Side-chain swaps in a minibinder against a head-tail adaptor protein

The target is a head-tail adaptor protein from Alphaproteobacteria.

Target sequence: MNAFAAGINAIFADPNMARAALHRAGGAGDGAPVRVIFRAPDRIANWNEGRFVTDTIFIDVRVSDVAVLSTGDTFEIDGDLFEVRSDPVRDRERLCWAAEVREL

Starting binder sequence: SIKEDKSKIASFIKNIGLLKDAFDEAKKNYESKEDPEENLRVMKYLSDLMKISFKKLKKLHKKGLISDKEFKKYEKIVKERAKQVKIAEKKLN

The predicted pose of the binder on its target:
Amino acid sequence: MNAFAAGINAIFADPNMARAALHRAGGAGDGAPVRVIFRAPDRIANWNEGRFVTDTIFIDVRVSDVAVLSTGDTFEIDGDLFEVRSDPVRDRERLCWAAEVREL
Amino acid sequence: SIKEDKSKIASFIKNIGLLKDAFDEAKKNYESKEDPEENLRVMKYLSDLMKISFKKLKKLHKKGLISDKEFKKYEKIVKERAKQVKIAEKKLN
């Protein structure tokens, strides 16, 4: 209906943008299949320059696929495990969770 | 395959267009001062998603599967909005 919802639903429906994942509440159990957007920054090599860039990985999932997303939940994507590090942020439209994760 | 790649190009172009429309709506709300912090957050999120689609489109352009003219059209759309986010972040802070 609104432009935000139209854009989000199109992205999550697109197999070239969204990836299959298993969501596990508290990191436990067999996992539920969900569609996620995996967002990682480009790598920046700064070891010789004395600068640091914090790599932050985000996973987005629709509220319709995961009603409650919490710190300690995990996502498995192609065998790689990611843990939600901090309280996920829900958008104003209550359509998506955006979660900072770390690879386990 | 070339057929799969052409389908992907159409998908990424469609996605950038839909995200652009959503971004422009959020920007109008930001400019009206209606909850500017939330609308800036939405603008940034949509810009980040546009960048994901654009990076994928860029790989296909390197294969010669989209013209320079059409590629530059979408490059401009994405880069302009990323710049608008940076300007808005500095102004709000």

All structures and changes in binding described here are computed predictions, not measurements.

With Phe12 to His and Asn15 to Gly installed in the binder, the first mutant is predicted to bind less well than the parent sequence, meaning the best design so far. His12 keeps the phenylalanine's contacts with target Asn16 and Met17, but Gly15 loses the hydrogen bond to target Asp14 and only grazes Ile11. Glycine also tends to destabilize helices, although either swap could be responsible.

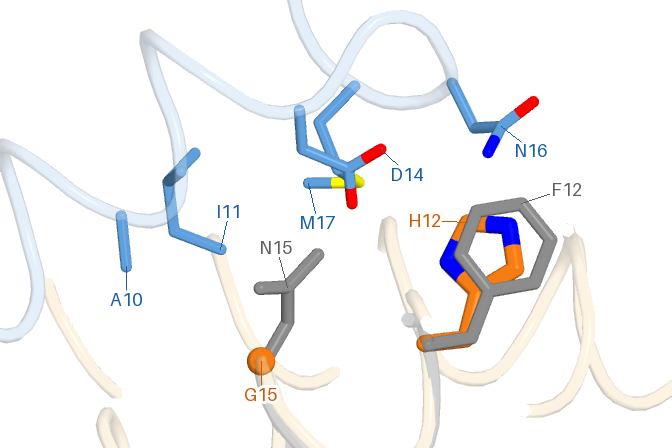
Phe12 to His and Asn15 to Gly near target Ile11, Asp14, Asn16 and Met17, with old side chains gray, new ones orange and target residues blue. Here and below, any dashes link polar atoms that lie close in one sampled model; some don't hold up in repeat predictions, and the text doesn't count them.

For Leu19 to Arg with Asp21 to Glu, the computed outcome is strongly negative. In the parent sequence, Leu19 rests against target Ile11, while Asp21 barely reaches target Ala3. The mutant cannot be placed reliably on the target. A charge at a hydrophobic contact is a plausible cause, though the swaps are not separated.

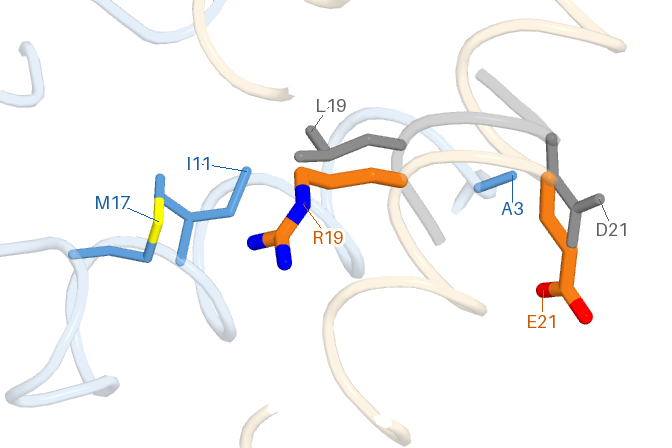
Leu19 to Arg and Asp21 to Glu, with target Ala3, Ile11 and Met17.

Consider next Ala22 to Leu with Tyr30 to Phe. The pair is predicted to hurt binding. Position 30 makes no lasting target contact either way, whereas Leu22 extends from target Ala3 to Phe4. The binder shifts, gaining some contacts but losing those of its Tyr45 with target Phe4 and its Lys55 with target Asp42. This suggests little spare room at position 22.

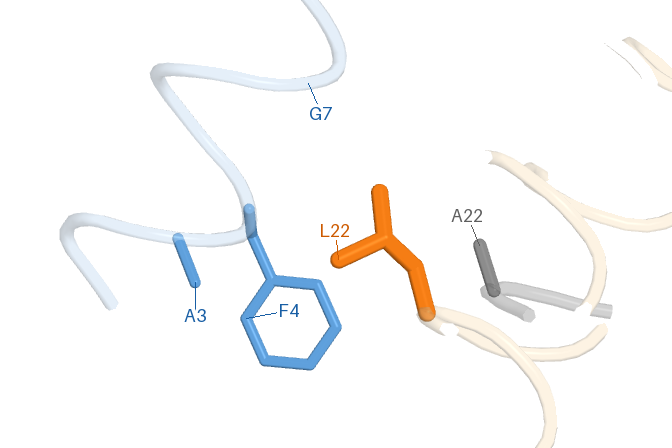
Ala22 to Leu, with target Ala3, Phe4 and Gly7.

The main point about Ala22 to Tyr with Lys56 to Tyr is that they greatly weaken the predicted interaction. The original side chains lie against target Ala3 and Met17, respectively, and with both replaced no dependable binding arrangement emerges. Crowding at position 22 would fit the leucine result, but Tyr56 may contribute.

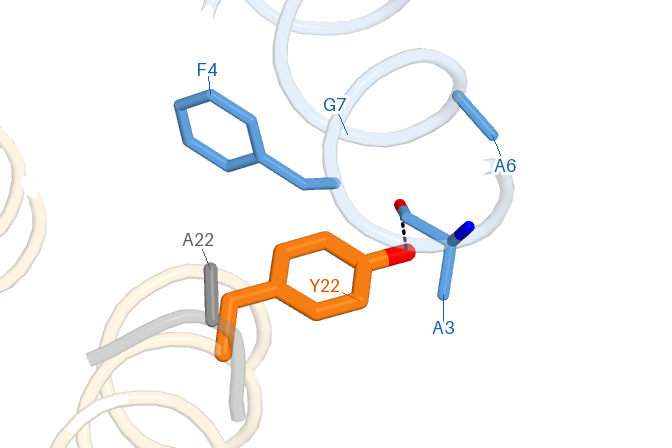
Ala22 to Tyr, with target Ala3, Phe4, Ala6 and Gly7.

With Glu38 to Lys alone, the mutant is expected to be an inferior binder. Glu38, on the binder's second helix, lies against target Arg92 and hydrogen-bonds to its backbone. Lysine keeps the packing but loses the bond, and probably suits the positively charged arginine less well. The salt bridge from binder Lys55 to target Asp42 also disappears.

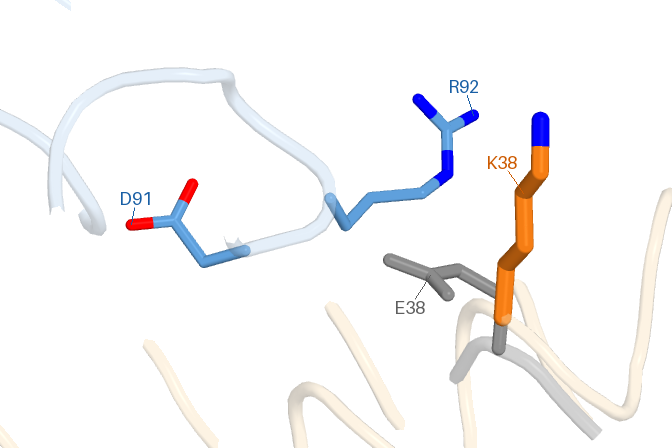
Glu38 to Lys, with target Asp91 and Arg92.

Computed against the parent sequence, Ile52 to Met with Lys55 to Arg is essentially flat for binding. Met52 retains contact with target Met17 and Arg39 and adds Ile37, while Arg55 gives up the salt bridge to target Asp42. A gain and a loss may cancel, or both may matter little.

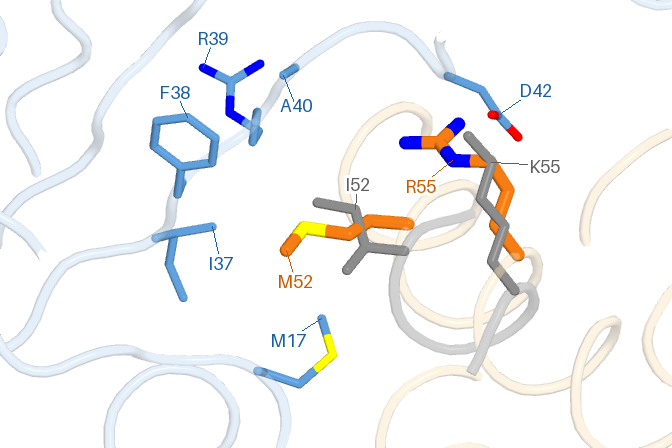
Ile52 to Met and Lys55 to Arg, with target Met17, Ile37, Arg39 and Asp42.

Consider Asn15 to Asp, on the binder's first helix. It is predicted to help binding, and the mutant becomes the parent sequence. Asp15 stays against target Ile11, but the hydrogen bond to target Asp14 gives way to packing between like charges, which hardly explains a gain. The benefit may lie further along the helix, where binder Glu25 now meets target Ala3 and hydrogen-bonds to its backbone.

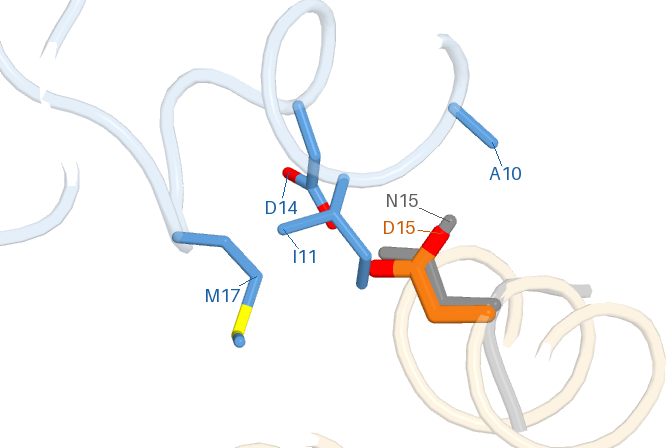
Asn15 to Asp, with target Ala10, Ile11, Asp14 and Met17.

The thing to know about Leu18 to Arg is that it weakens the modelled interaction. Leu18 only brushes target Ala6, Gly7 and Ala10, whereas arginine settles against Ala10. These small nonpolar residues offer no partner for a charge, which may outweigh the closer contact.

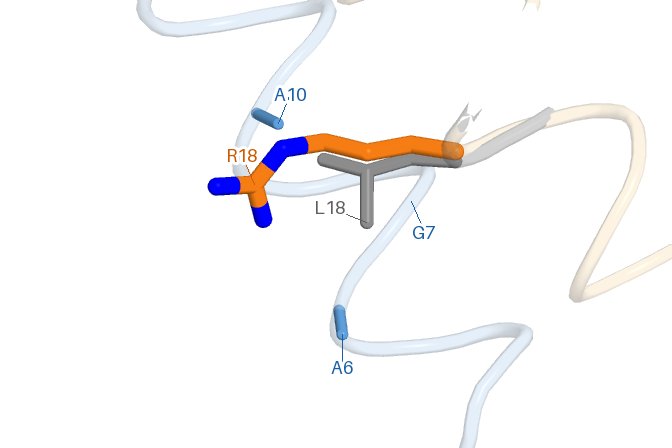
Leu18 to Arg, with target Ala6, Gly7 and Ala10.

With Lys51 to Trp and Ile52 to Tyr installed, the binder is predicted to be poorer. Neither residue at position 51 engages the target consistently. Tyr52 keeps target Met17 and Arg39, adds Ile37 and Phe38, and hydrogen-bonds to the Phe38 backbone. However, binder Glu25 loses its bond to target Ala3, so the local gains may come at a cost elsewhere.

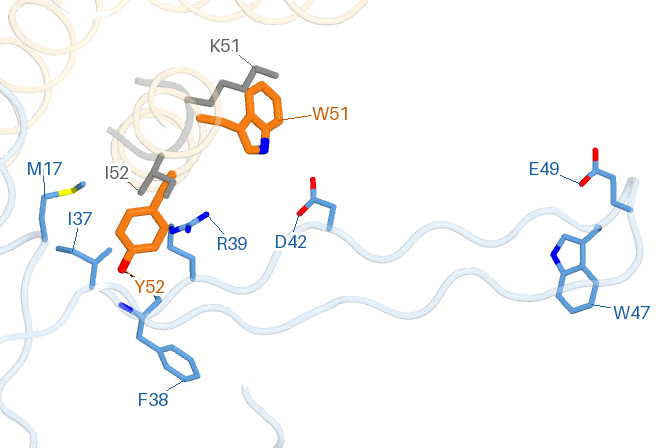
Ile52 to Tyr and Lys51 to Trp, with target Met17, Ile37, Phe38, Arg39, Trp47 and Glu49.

For Glu38 to Ser with Tyr45 to Phe, the computed outcome is negative. Serine scarcely reaches target Arg92 and loses the backbone hydrogen bond. Phe45 still lies against target Ile8 and Asp60 but lacks the hydroxyl that bonded to Asp60. Binder Ala22 and Glu25 also lose their packing with target Ala3. Either missing bond could matter.

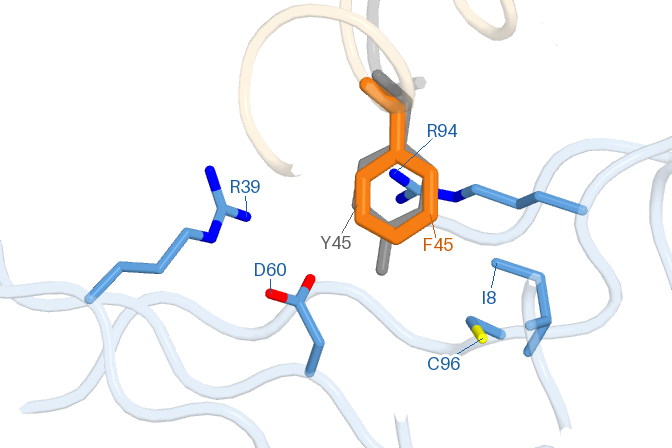
Tyr45 to Phe, with target Ile8, Arg39 and Asp60.

Next come Glu4 to Lys and Glu38 to Phe. Together they are predicted to hurt binding. Position 4 has no persistent target contact before or after. Phe38 leaves target Arg92 for Glu93 and cannot hydrogen-bond through its side chain, consistent with a preference for glutamate here.

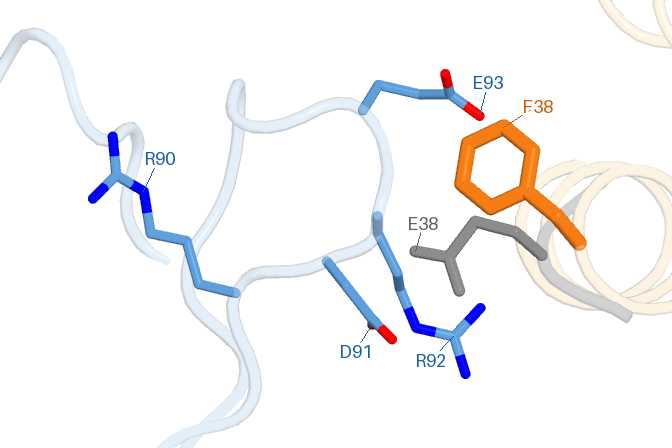
Glu38 to Phe, with target Arg90, Asp91, Arg92 and Glu93.

The point about Lys51 to Gln is that it leaves the predicted interaction about as it was. Neither side chain holds a contact with the target. Binder Lys8 loses its packing with target Asn16, at no apparent cost, and the parent sequence is kept.

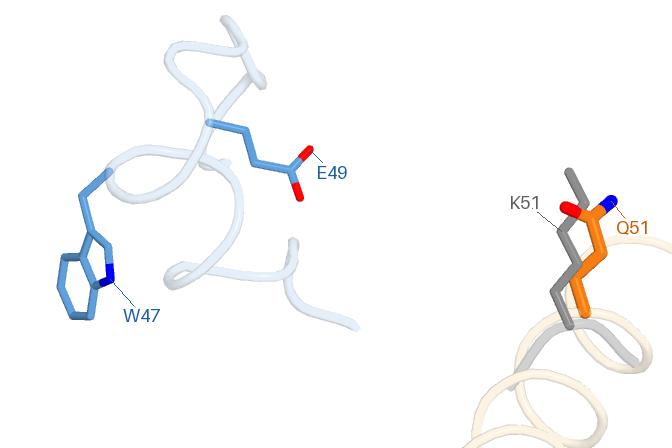
Lys51 to Gln, with target Trp47 and Glu49.

With Lys58 to His and Lys79 to Asn installed, the mutant is expected to be an equivalent binder. These positions, on the second and third helices, stay out of regular contact with the target, which probably explains the tolerance. Neither swap is retained.

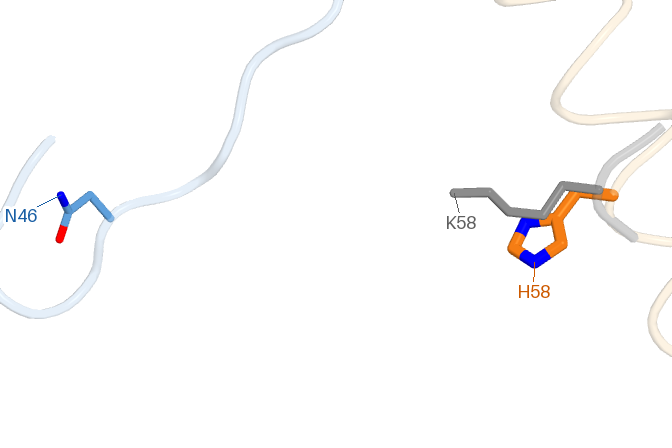
Lys58 to His, with target Asn46.

Computed against the parent sequence, Asp15 to Arg with Glu38 to Leu is strongly negative for binding. The swaps replace side chains that meet target Ile11 and Asp14 at one site and Arg92 at another, and no trustworthy complex results. Arginine might seem a natural partner for Asp14, but any benefit is invisible in this pairing.

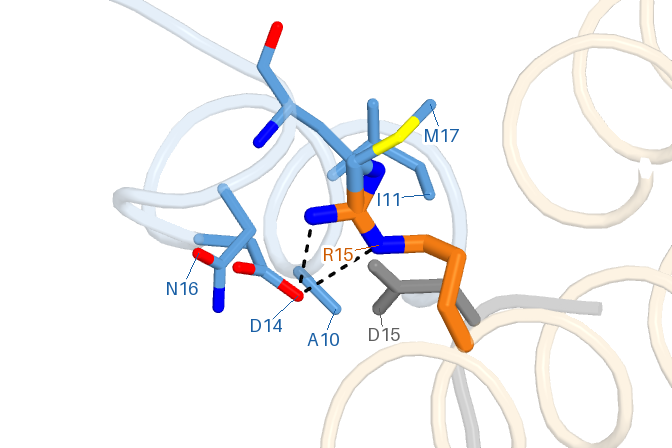
Asp15 to Arg, with target Ala10, Ile11, Asp14, Asn16 and Met17.

Consider Lys79 to Leu on its own. It makes no appreciable difference to predicted binding and is not kept. Like lysine and asparagine at this position, leucine finds no stable partner on the target.

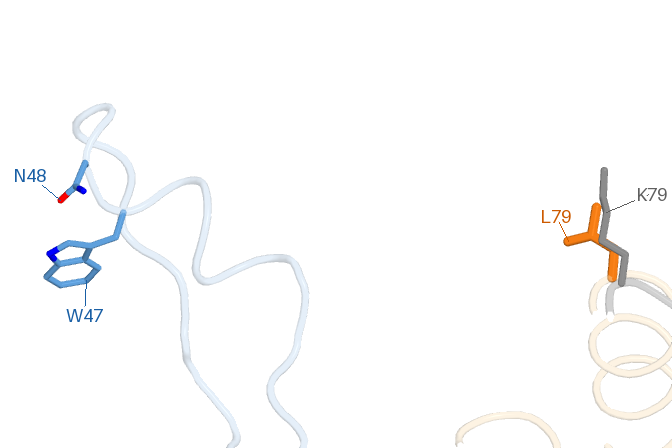
Lys79 to Leu, with target Trp47 and Asn48.

The thing to know about Val42 to Glu with Ile52 to Met is that they strengthen the predicted interaction, and both enter the parent sequence. Binder Glu42 keeps the valine's contact with target Phe4, despite lying near the acidic Asp91 and Glu93. Flexible, nonpolar Met52 again adds target Ile37 to Met17 and Arg39. Binder Leu19 also gains target Gly7, and binder Tyr45 gains Arg39. Better packing may be the reason, but neither swap is tested alone.

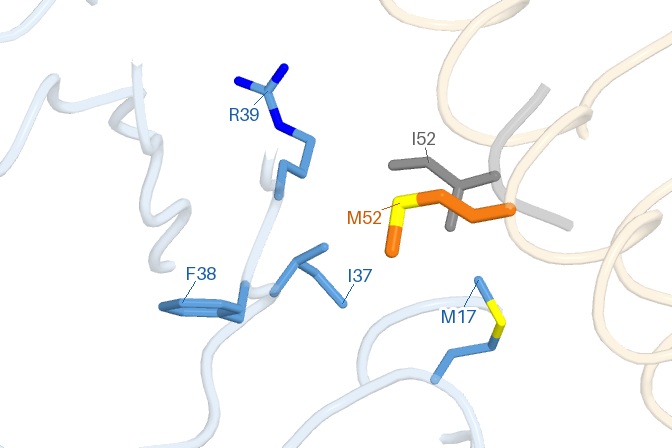
Ile52 to Met, with target Met17, Ile37, Phe38 and Arg39.

With Glu42 to Arg and Lys56 to Phe installed, the binder is predicted to perform about equally, so the parent sequence stands. Arg42 keeps target Phe4 and turns the like-charge approach into a salt bridge with Glu93. Phe56 keeps target Met17 but loses the lysine's hydrogen bond to the backbone of target Asn16. These effects may offset each other.

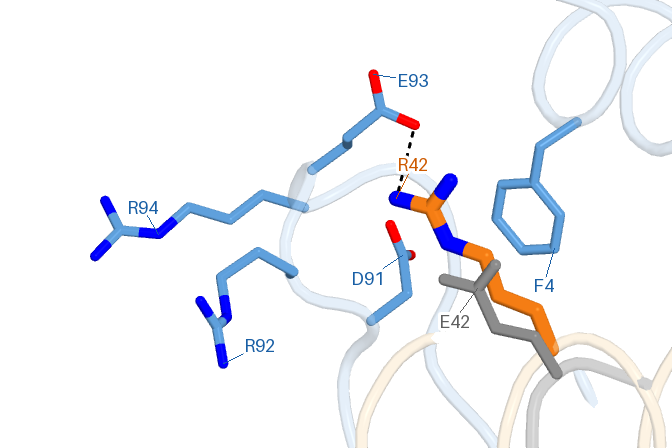
Glu42 to Arg, with target Phe4, Asp91, Arg92, Glu93 and Arg94.

The best design overall carries Asn15 to Asp, Val42 to Glu and Ile52 to Met. It is predicted to bind far better than the starting design, with a confidently modelled interface.

Final binder sequence: SIKEDKSKIASFIKDIGLLKDAFDEAKKNYESKEDPEENLREMKYLSDLMKMSFKKLKKLHKKGLISDKEFKKYEKIVKERAKQVKIAEKKLN

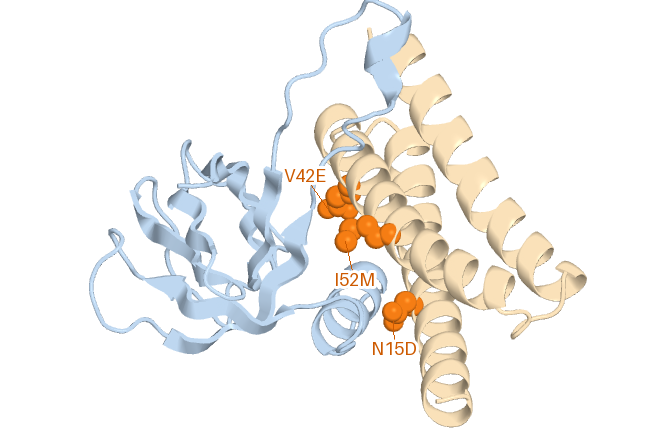
The whole final complex, with the target pale blue, the binder pale orange and side chains that differ from the start as orange spheres.

Against this target, the predictions favor close nonpolar packing along the helix running from Ala3 to Ile11. The binder supplies a small Ala22 against Ala3, Leu19 against Gly7 and Ile11, and Tyr45 and Leu46 against Phe4. Binder position 42 also covers Phe4, and the best design has glutamate there, although arginine fares similarly alongside Phe56. Target Met17 is surrounded by binder Phe12, Met52, Ser53 and Lys56, with methionine at 52 also reaching target Ile37 and Arg39.

The favored polar groups are the Tyr45 hydroxyl for target Asp60, Ser11 for target Asp14, Lys56 for the target Asn16 backbone, and aspartate at binder position 15. Acidic side chains appear to suit target Arg92, which forms a salt bridge with binder Asp35 in the final model, and every mutant replacing binder Glu38 is predicted to bind worse. The predictions argue against arginine at binder position 18 and, less directly because the swaps are paired, against arginine at 19, bulk at 22 and tyrosine at 52. Neither added contacts nor simple charge matching reliably signals better predicted binding.